Researcher: The target is an archaeal DUF488 domain-containing protein, or possibly one domain of it, and the design is a 75-residue minibinder.

Target sequence: MQTSNFARSGSHPRAVAISRTRPRGWTGRIYEPLAPPWRLLAEALSGEIDEEEYIRRYRAEVLSKLDPAAVYADLGEDAVLLCWENSGAFCHRRLVAEWFEEALGILVLEVDVVGSADPKQTRLLGFLFQPPKEVK

Starting binder: MSLKERLKEIIREIIELLKELNKLSGGDSKIDKLIAIFEAAEDNVEEDDEDELEDLEDVKEFFRKKLEKYKKKKS

The two are predicted to dock like this:
């Protein structure tokens, strides 16, 4: 299982949208239970709440109500979980990856950002070890 | 009016509120992202969804209140 965004992996055969919205004409699989609630998304993007509060709210409102083993089985081990945000930007897909790792011991890696194609490095550089490349 | 049409109408109202906020703020990339997300949401509406309607009514009220606060601070 991996994470990515629509720009890089929108055509992937195992792509699963976990965002609240999808690009126009996108026909891939949608997994709504992991999508952030509309109100939480509105508060976060409008700047009403910060990242720490968003993390707390997403965990409390979404992840705490779900069984990680059941969700993993529903998604499939080869799923590529998609949001809109670039790899350097915060997104709830990072919280889902951490959630699977903590609960199941499964490493969920972000698909390579730019110029990297090393499968060995992908295995070693999970979300926790791959810092945002650029802070602009 | 169907639930699908009501969903699209609510989303359009939210977009209009966001455009007004953007105008008053002099342009903000975060508000531009919100507009793009709700434009995608309008395009994504395919079936009736009462829970989605209720959630979007709440979001509309959230942005209406935010706009009113903004107008008071700028006046």
């Amino acid at each position: 299982m991996q994470t990515s965004n629509f720009a890089r992996s929108g055509s992937h055969p195992r792509a699963v949208a976990i965002s609240r919205t999808r690009p126009r004409g996108w026909t891939g699989r949608i997994y709504e239970p992991l999508a952030p609630p509309w109100r939480l998304l509105a508060e976060a993007l409008s700047g009403e709440i910060d990242e720490e509060e968003y993390i707390r709210r997403y965990r409390a409102e979404v992840l705490s109500k779900l069984d990680p083993a059941a969700v993993y089985a529903d998604l499939g081990e080869d799923a590529v979980l998609l949001c809109w945000e670039n790899s350097g930007a915060f997104c709830h897909r990072r919280l889902v990856a951490e959630w699977f790792e903590e609960a199941l011991g499964i490493l969920v890696l972000e698909v390579d950002v730019v110029g990297s194609a090393d499968p060995k490095q992908t295995r070693l550089l999970g979300f926790l070890f791959q810092p945002p490349k650029e802070v602009k | 009016m169907s639930l699908k049409e009501r969903l699209k109408e609510i989303i359009r109202e939210i977009i209009e509120l966001l455009k007004e906020l953007n105008k008053l703020s002099g342009g903000d990339s975060k508000i531009d992202k919100l507009i793009a997300i709700f434009e995608a949401a309008e395009d994504n509406v395919e079936e009736d969804d009462e829970d989605e309607l209720e959630d979007l009514e709440d979001v509309k009220e959230f942005f209406r209140k935010k706009l009113e606060k903004y107008k008071k601070k700028k006046s």

Where is the site?

Modeller: The binder's second and third helices meet a helical stretch of the target, from Trp38 to Ser46, and a nearby loop, from Arg20 to Arg24. All structures and outcomes here are computed, so they are plausible but unconfirmed. Each variant is compared with the reference, the best design so far.

Researcher: In the starting binder, Lys30 grazes the target's Leu45, Leu34 rests on its Leu45 and Ser46, and Asn44 hydrogen-bonds to its Arg22 backbone. Is the binder predicted to be weaker or stronger with Lys30Thr, Leu34Thr and Asn44Asp?

Modeller: Much weaker. Thr30 still grazes the target's Leu45, Thr34 misses its Ser46, and Asp44 trades the backbone bond for a salt bridge with its Arg22. Lost packing or the lost hydrogen bond could be responsible.

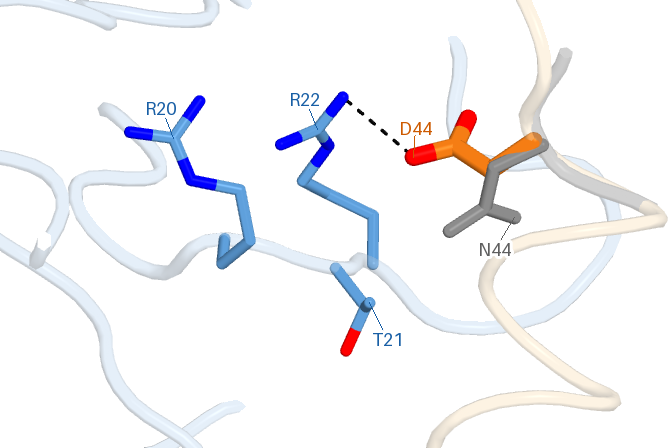
Asn44Asp beside the target's Arg20, Thr21 and Arg22, with the old side chain gray, the new one orange and target residues blue. Throughout, dashed lines are the polar contacts of just the one model drawn; some don't hold up in repeat predictions, and the text doesn't count them.

Researcher: The binder's Lys66 touches the target's Ser46 and forms a salt bridge with its Glu48. Does Lys66Arg weaken the predicted interaction?

Modeller: No, it is essentially unaffected, and the reference stays. Arginine keeps the bridge and hydrogen-bonds to the target's Ser46 backbone. Either positive side chain seems to serve.

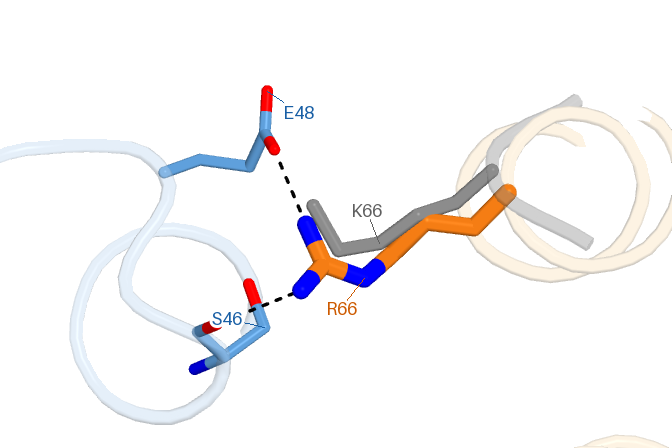
Lys66Arg with the target's Ser46 and Glu48.

Researcher: The binder's Asn44 bonds to the target's Arg22 backbone, Glu52 hydrogen-bonds to its Trp38 near its Glu32, and Asp58 pairs with its Arg39. Should I expect Asn44Asp, Glu52Asp and Asp58Ser to boost binding?

Modeller: No, expect a steep decline. The variant has no reliable placement on the target, so its contacts can't be read. Disturbing three polar links together may be too much.

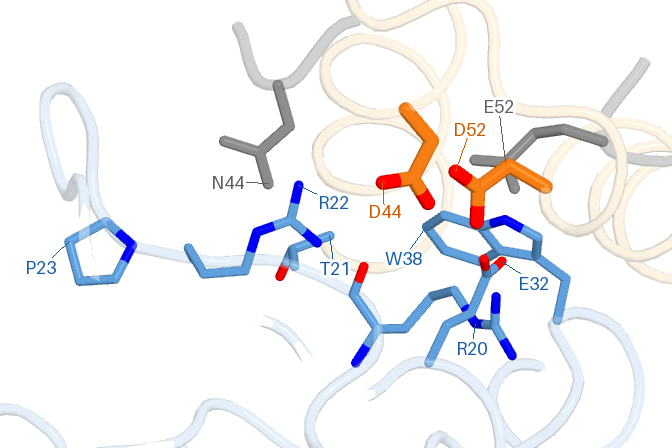
Glu52Asp and Asn44Asp overlaid on the earlier pose, near the target's Arg20, Arg22, Glu32 and Trp38.

Researcher: The binder's Asp55 lies against the target's Trp38, Val59 against its Trp38 and Ala42, and Phe62 across its Arg39, Ala42, Glu43 and Glu48. Weaker or stronger in the model with Asp55Val, Val59Glu and Phe62Leu?

Modeller: Far weaker, again without a dependable pose. A charge at position 59 would face a nonpolar patch, which is usually costly, but the other edits may contribute.

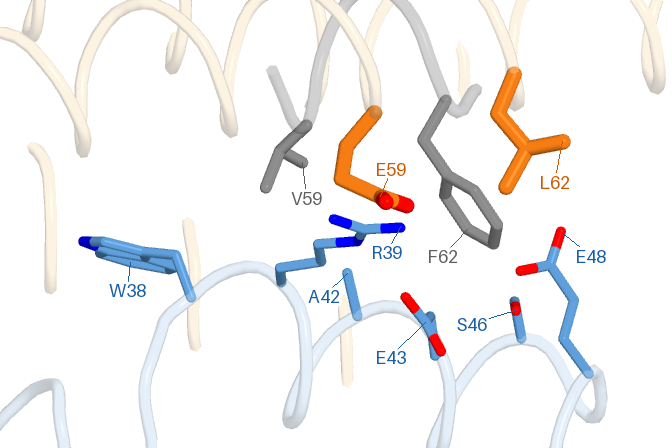
Phe62Leu and Val59Glu with the target's Trp38, Arg39, Ala42, Glu43, Ser46 and Glu48.

Researcher: The binder's Ala40 sits on the target's Thr21, and Glu52 bonds to its Trp38. Do Ala40Ser and Glu52Asp weaken the modelled interaction?

Modeller: Yes, greatly. Ser40 adds a hydrogen bond to the target's Arg22 backbone, and Asp52 pairs with its Arg20. However, the bond to its Trp38 goes, as do the binder's Asn44 contacts with that Arg22 and the Asp58 salt bridge. The new links apparently don't repay those lost.

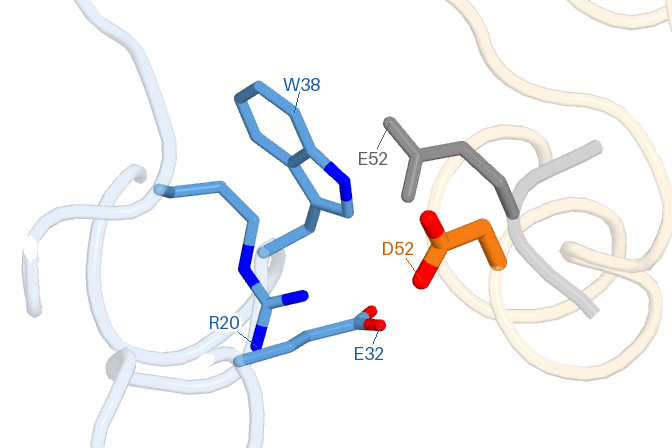
Glu52Asp with the target's Arg20, Glu32 and Trp38.

Researcher: The binder's Phe38 leans on the target's Trp38, and Asp58 pairs with its Arg39. Should I expect a boost from Phe38Ile and Asp58Tyr?

Modeller: No, expect no real change, so neither is kept. Ile38 still meets the tryptophan. Tyr58 lies along the target's Arg39 and hydrogen-bonds to its Glu43, while the binder's Asp55 takes over the salt bridge. These replacements plausibly balance the losses.

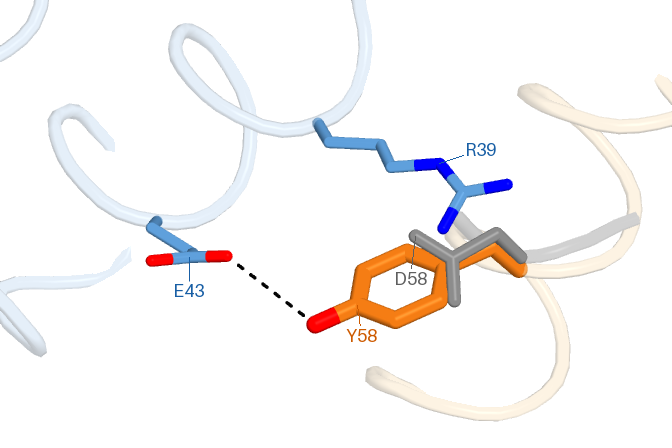
Asp58Tyr with the target's Arg39 and Glu43.

Researcher: The binder's Ala40 touches only the target's Thr21. Weaker or stronger, by prediction, with Ala40Leu?

Modeller: Stronger, and this becomes the reference. Leucine keeps that contact and reaches the target's Arg24 and Trp84, while the binder's Asn44 gains another hydrogen bond to the target's Arg22. The larger nonpolar side chain probably fills space that alanine leaves empty.

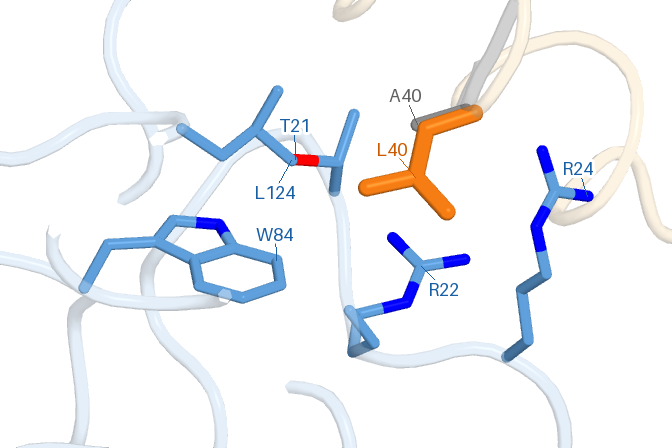
Ala40Leu with the target's Thr21, Arg22, Arg24, Trp84 and Leu124.

Researcher: In this reference, Leu34 contacts the target's Leu45 and Ser46, Ile37 its Trp38 and Leu45, and Phe38 its Trp38. Do Leu34Phe, Ile37Ala and Phe38Tyr weaken the predicted interaction?

Modeller: Yes, severely. Tyr38 stays on the target's Trp38, but Phe34 loses its Ser46, and Ala37 merely brushes its Thr21. The binder's Asp58 salt bridge also goes. Poorer nonpolar packing is a likely cause, despite new hydrogen bonds from the binder's Asp55 to the target's backbone.

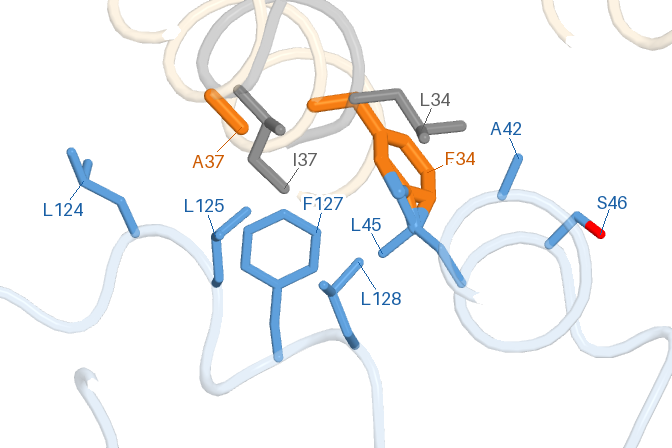
Leu34Phe and Ile37Ala near the target's Ala42, Leu45, Ser46, Leu125 and Phe127.

Researcher: The binder's Phe38 and Leu56 both press on the target's Trp38. Should I expect Phe38Asn and Leu56Tyr to boost binding?

Modeller: No, expect a decline. Tyr56 touches the tryptophan and hydrogen-bonds to it, but Asn38 makes no lasting target contact. That ring may need nonpolar cover from position 38, though neither edit is isolated.

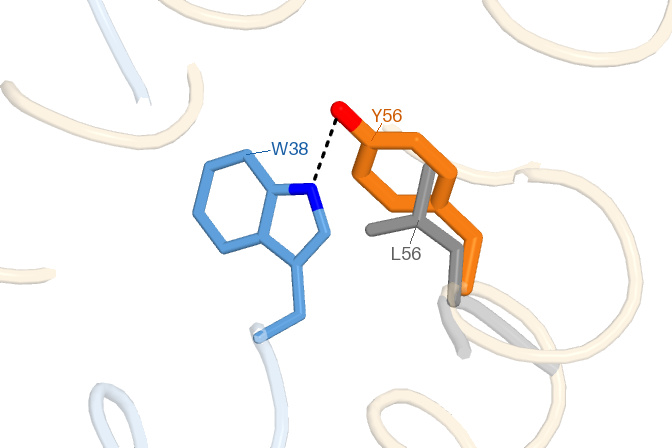
Leu56Tyr with the target's Trp38.

Researcher: The binder's Lys66 still pairs with the target's Glu48. Weaker or stronger in the model with Lys66Asp?

Modeller: Weaker. Aspartate puts a negative charge beside that glutamate, and the binder's Asp58 loses its bridge to the target's Arg39. Since arginine is tolerated at position 66, replacing attraction with repulsion is the likely explanation.

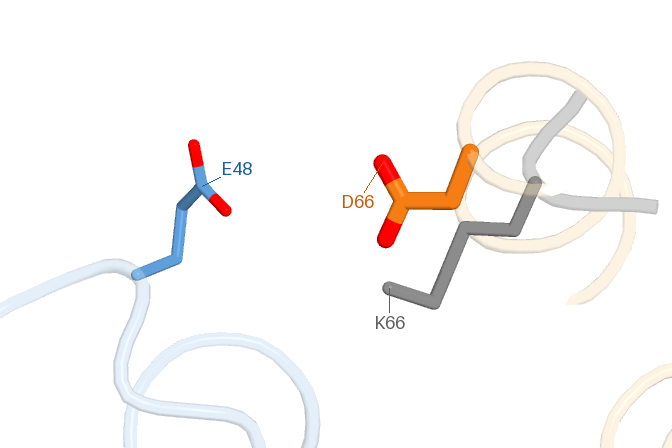
Lys66Asp with the target's Glu48.

Researcher: The binder's Ile37 touches the target's Trp38 and Leu45, Asp43 pairs with its Arg24, and the binder's Asp48, in a loop, has no stable contact. Do Ile37Val, Asp43Glu and Asp48Tyr weaken the computed interaction?

Modeller: No, it tightens, and all three join Leu40 in the reference. Val37 retains the target's Leu45 and Glu43 keeps the salt bridge. Tyr48 settles against the target's Trp38 and hydrogen-bonds to its Arg20 backbone. The binder's Lys33 also bonds to the target's Phe127 backbone, and the binder's Glu47 reaches its Arg22 and Ile30. Tyrosine suits a spot offering both a ring and a polar partner, but the credit belongs to the set.

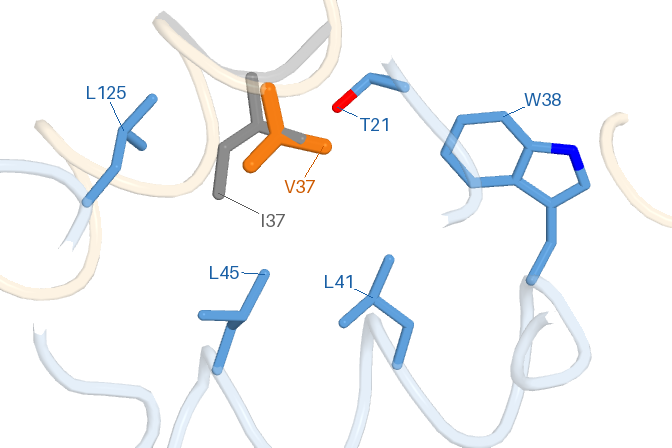
Ile37Val with the target's Thr21, Trp38, Leu41, Leu45 and Leu125.

Researcher: The binder's Lys30 now touches the target's Gly47, and Phe62 spans its Arg39, Ala42, Glu43 and Glu48. Should I expect a boost from Lys30Trp and Phe62Leu?

Modeller: No, a decline is likely. Trp30 rests on the target's Ser46, and Leu62 reaches only its Ala42 and Glu48. The binder's Val37 contact and Asp58 bridge disappear too. Leucine may cover too little surface, or the tryptophan may disturb the fit.

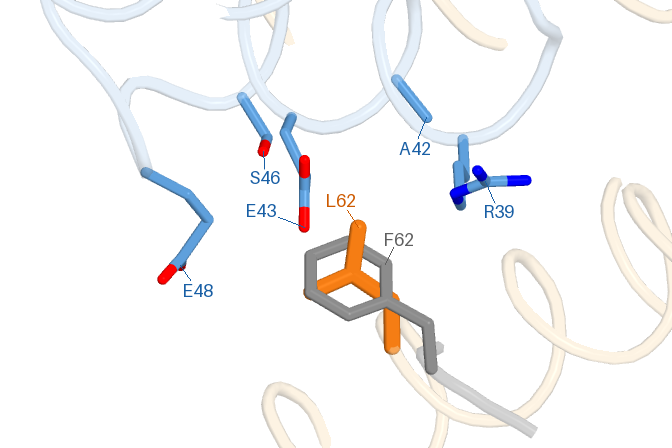
Phe62Leu with the target's Arg39, Ala42, Glu43, Ser46 and Glu48.

Researcher: The binder's Glu52 pairs with the target's Arg20, touches and hydrogen-bonds to its Trp38, and sits near its Glu32. Weaker or stronger, by prediction, with Glu52Asp alone?

Modeller: Neither, so Glu52 stays. Aspartate keeps all those contacts. The earlier declines involving this edit may therefore reflect the accompanying edits, or the different reference.

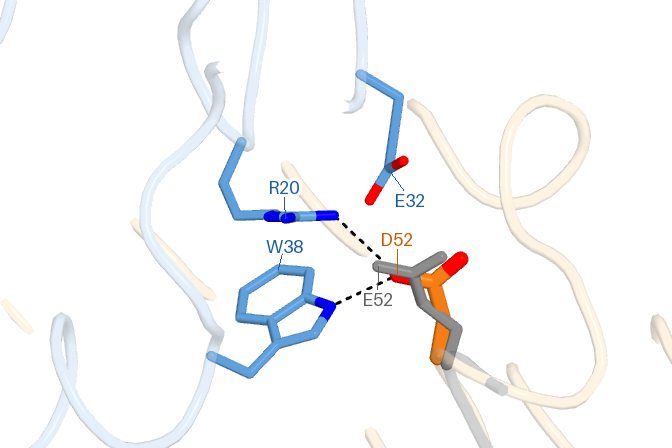
Glu52Asp with the target's Arg20, Glu32 and Trp38.

Researcher: The binder's Asn44 still hydrogen-bonds to the target's Arg22 backbone. Does Asn44Leu weaken the modelled interaction?

Modeller: Yes, drastically. Leucine's side chain cannot make that bond and finds no steady partner. The binder shifts, and its Lys33, Val37 and Glu47 each lose a contact. Asparagine's amide appears to anchor the pose. Aspartate also lacks its donor group, which fits the poor predictions for both Asn44Asp variants.

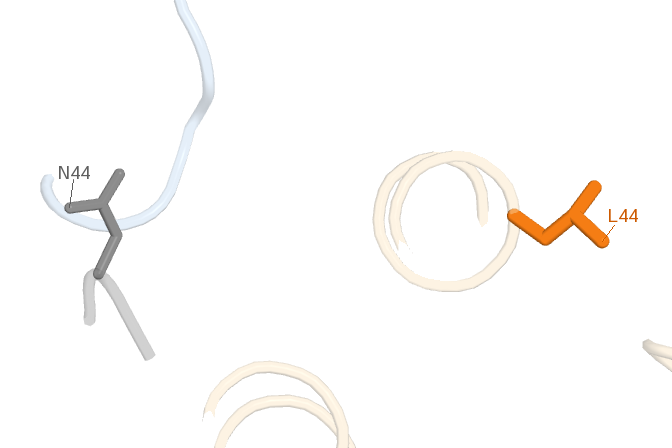
Asn44Leu, with the old binder overlaid on the new pose.

Researcher: The binder's Glu47 pairs with the target's Arg22 and touches its Ile30, while the binder's Lys65 has no regular target contact. Should I expect Glu47Asp and Lys65Arg to boost binding?

Modeller: Yes, a boost is likely, and both enter the reference. Asp47 keeps both contacts and also nestles against the target's Arg22, while Arg65 stays clear of the interface. The shorter acid may fit more snugly, but so small a contact change doesn't fully explain the gain.

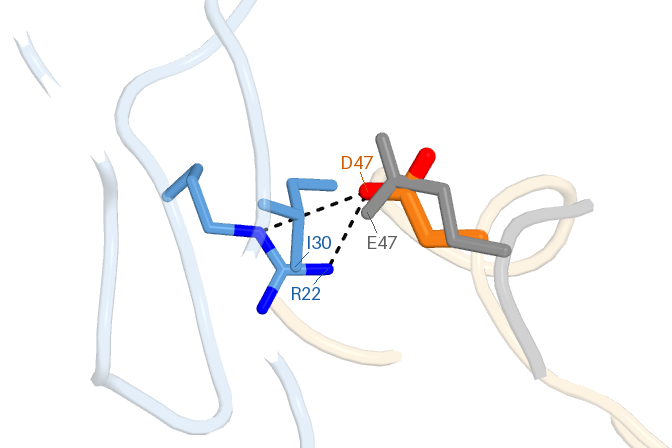
Glu47Asp with the target's Arg22 and Ile30.

Researcher: The binder's Leu34 rests on the target's Leu45 and Ser46, Asp55 on its Trp38, and Phe62 on its Arg39, Ala42, Glu43 and Glu48. Weaker or stronger in the model with Leu34Pro, Asp55Trp and Phe62Leu?

Modeller: Much weaker. Trp55 touches the target's Arg20 as well as its Trp38, but Pro34 keeps only its Leu45, and Leu62 only its Ala42 and Glu43. Proline may also distort the binder's second helix, compounding the lost packing.

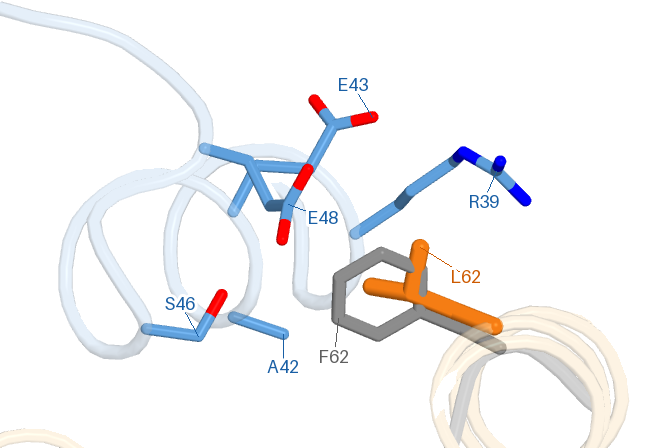
Phe62Leu with the target's Arg39, Ala42, Glu43, Ser46 and Glu48.

Researcher: Which design is best overall?

Modeller: The one carrying Ile37Val, Ala40Leu, Asp43Glu, Glu47Asp, Asp48Tyr and Lys65Arg. It is predicted to bind far better than the start, with a confidently modelled interface.

Final binder: MSLKERLKEIIREIIELLKELNKLSGGDSKIDKLIAVFELAEENVEDYDEDELEDLEDVKEFFRRKLEKYKKKKS

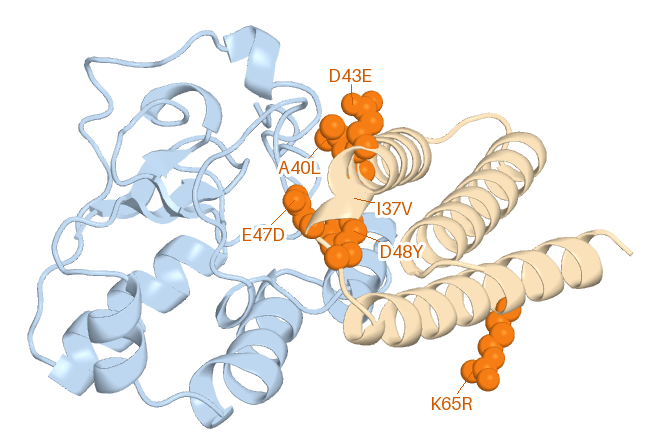
The final complex, with the target pale blue, the binder pale orange and side chains that differ from the start as orange spheres.

Researcher: What does this target want from a binder?

Modeller: The predictions favor nonpolar cover for the target's helix. The binder's Phe38, Ala41, Tyr48, Leu56 and Val59 gather around the target's Trp38, while Leu34 covers its Leu45 and Ser46, and Phe62 and Phe63 its Ala42. Along the target's loop, they favor leucine at binder position 40, against its Thr21 and Trp84, and asparagine at 44 for its Arg22 backbone.

Around these, they favor complementary charges: acids at binder positions 43, 47 and 52 for the target's Arg24, Arg22 and Arg20, and lysine or arginine at 66 for its Glu48. The binder's Asp58 pairs with the target's Arg39 but looks replaceable.

The clearest things to avoid are leucine at binder position 44 and an acid at 66. Aspartate at 44, small polar residues at 38 or 40, a charge at 59, leucine at 62 and replacements for Leu34 also look unfavorable, though those appear only alongside other edits.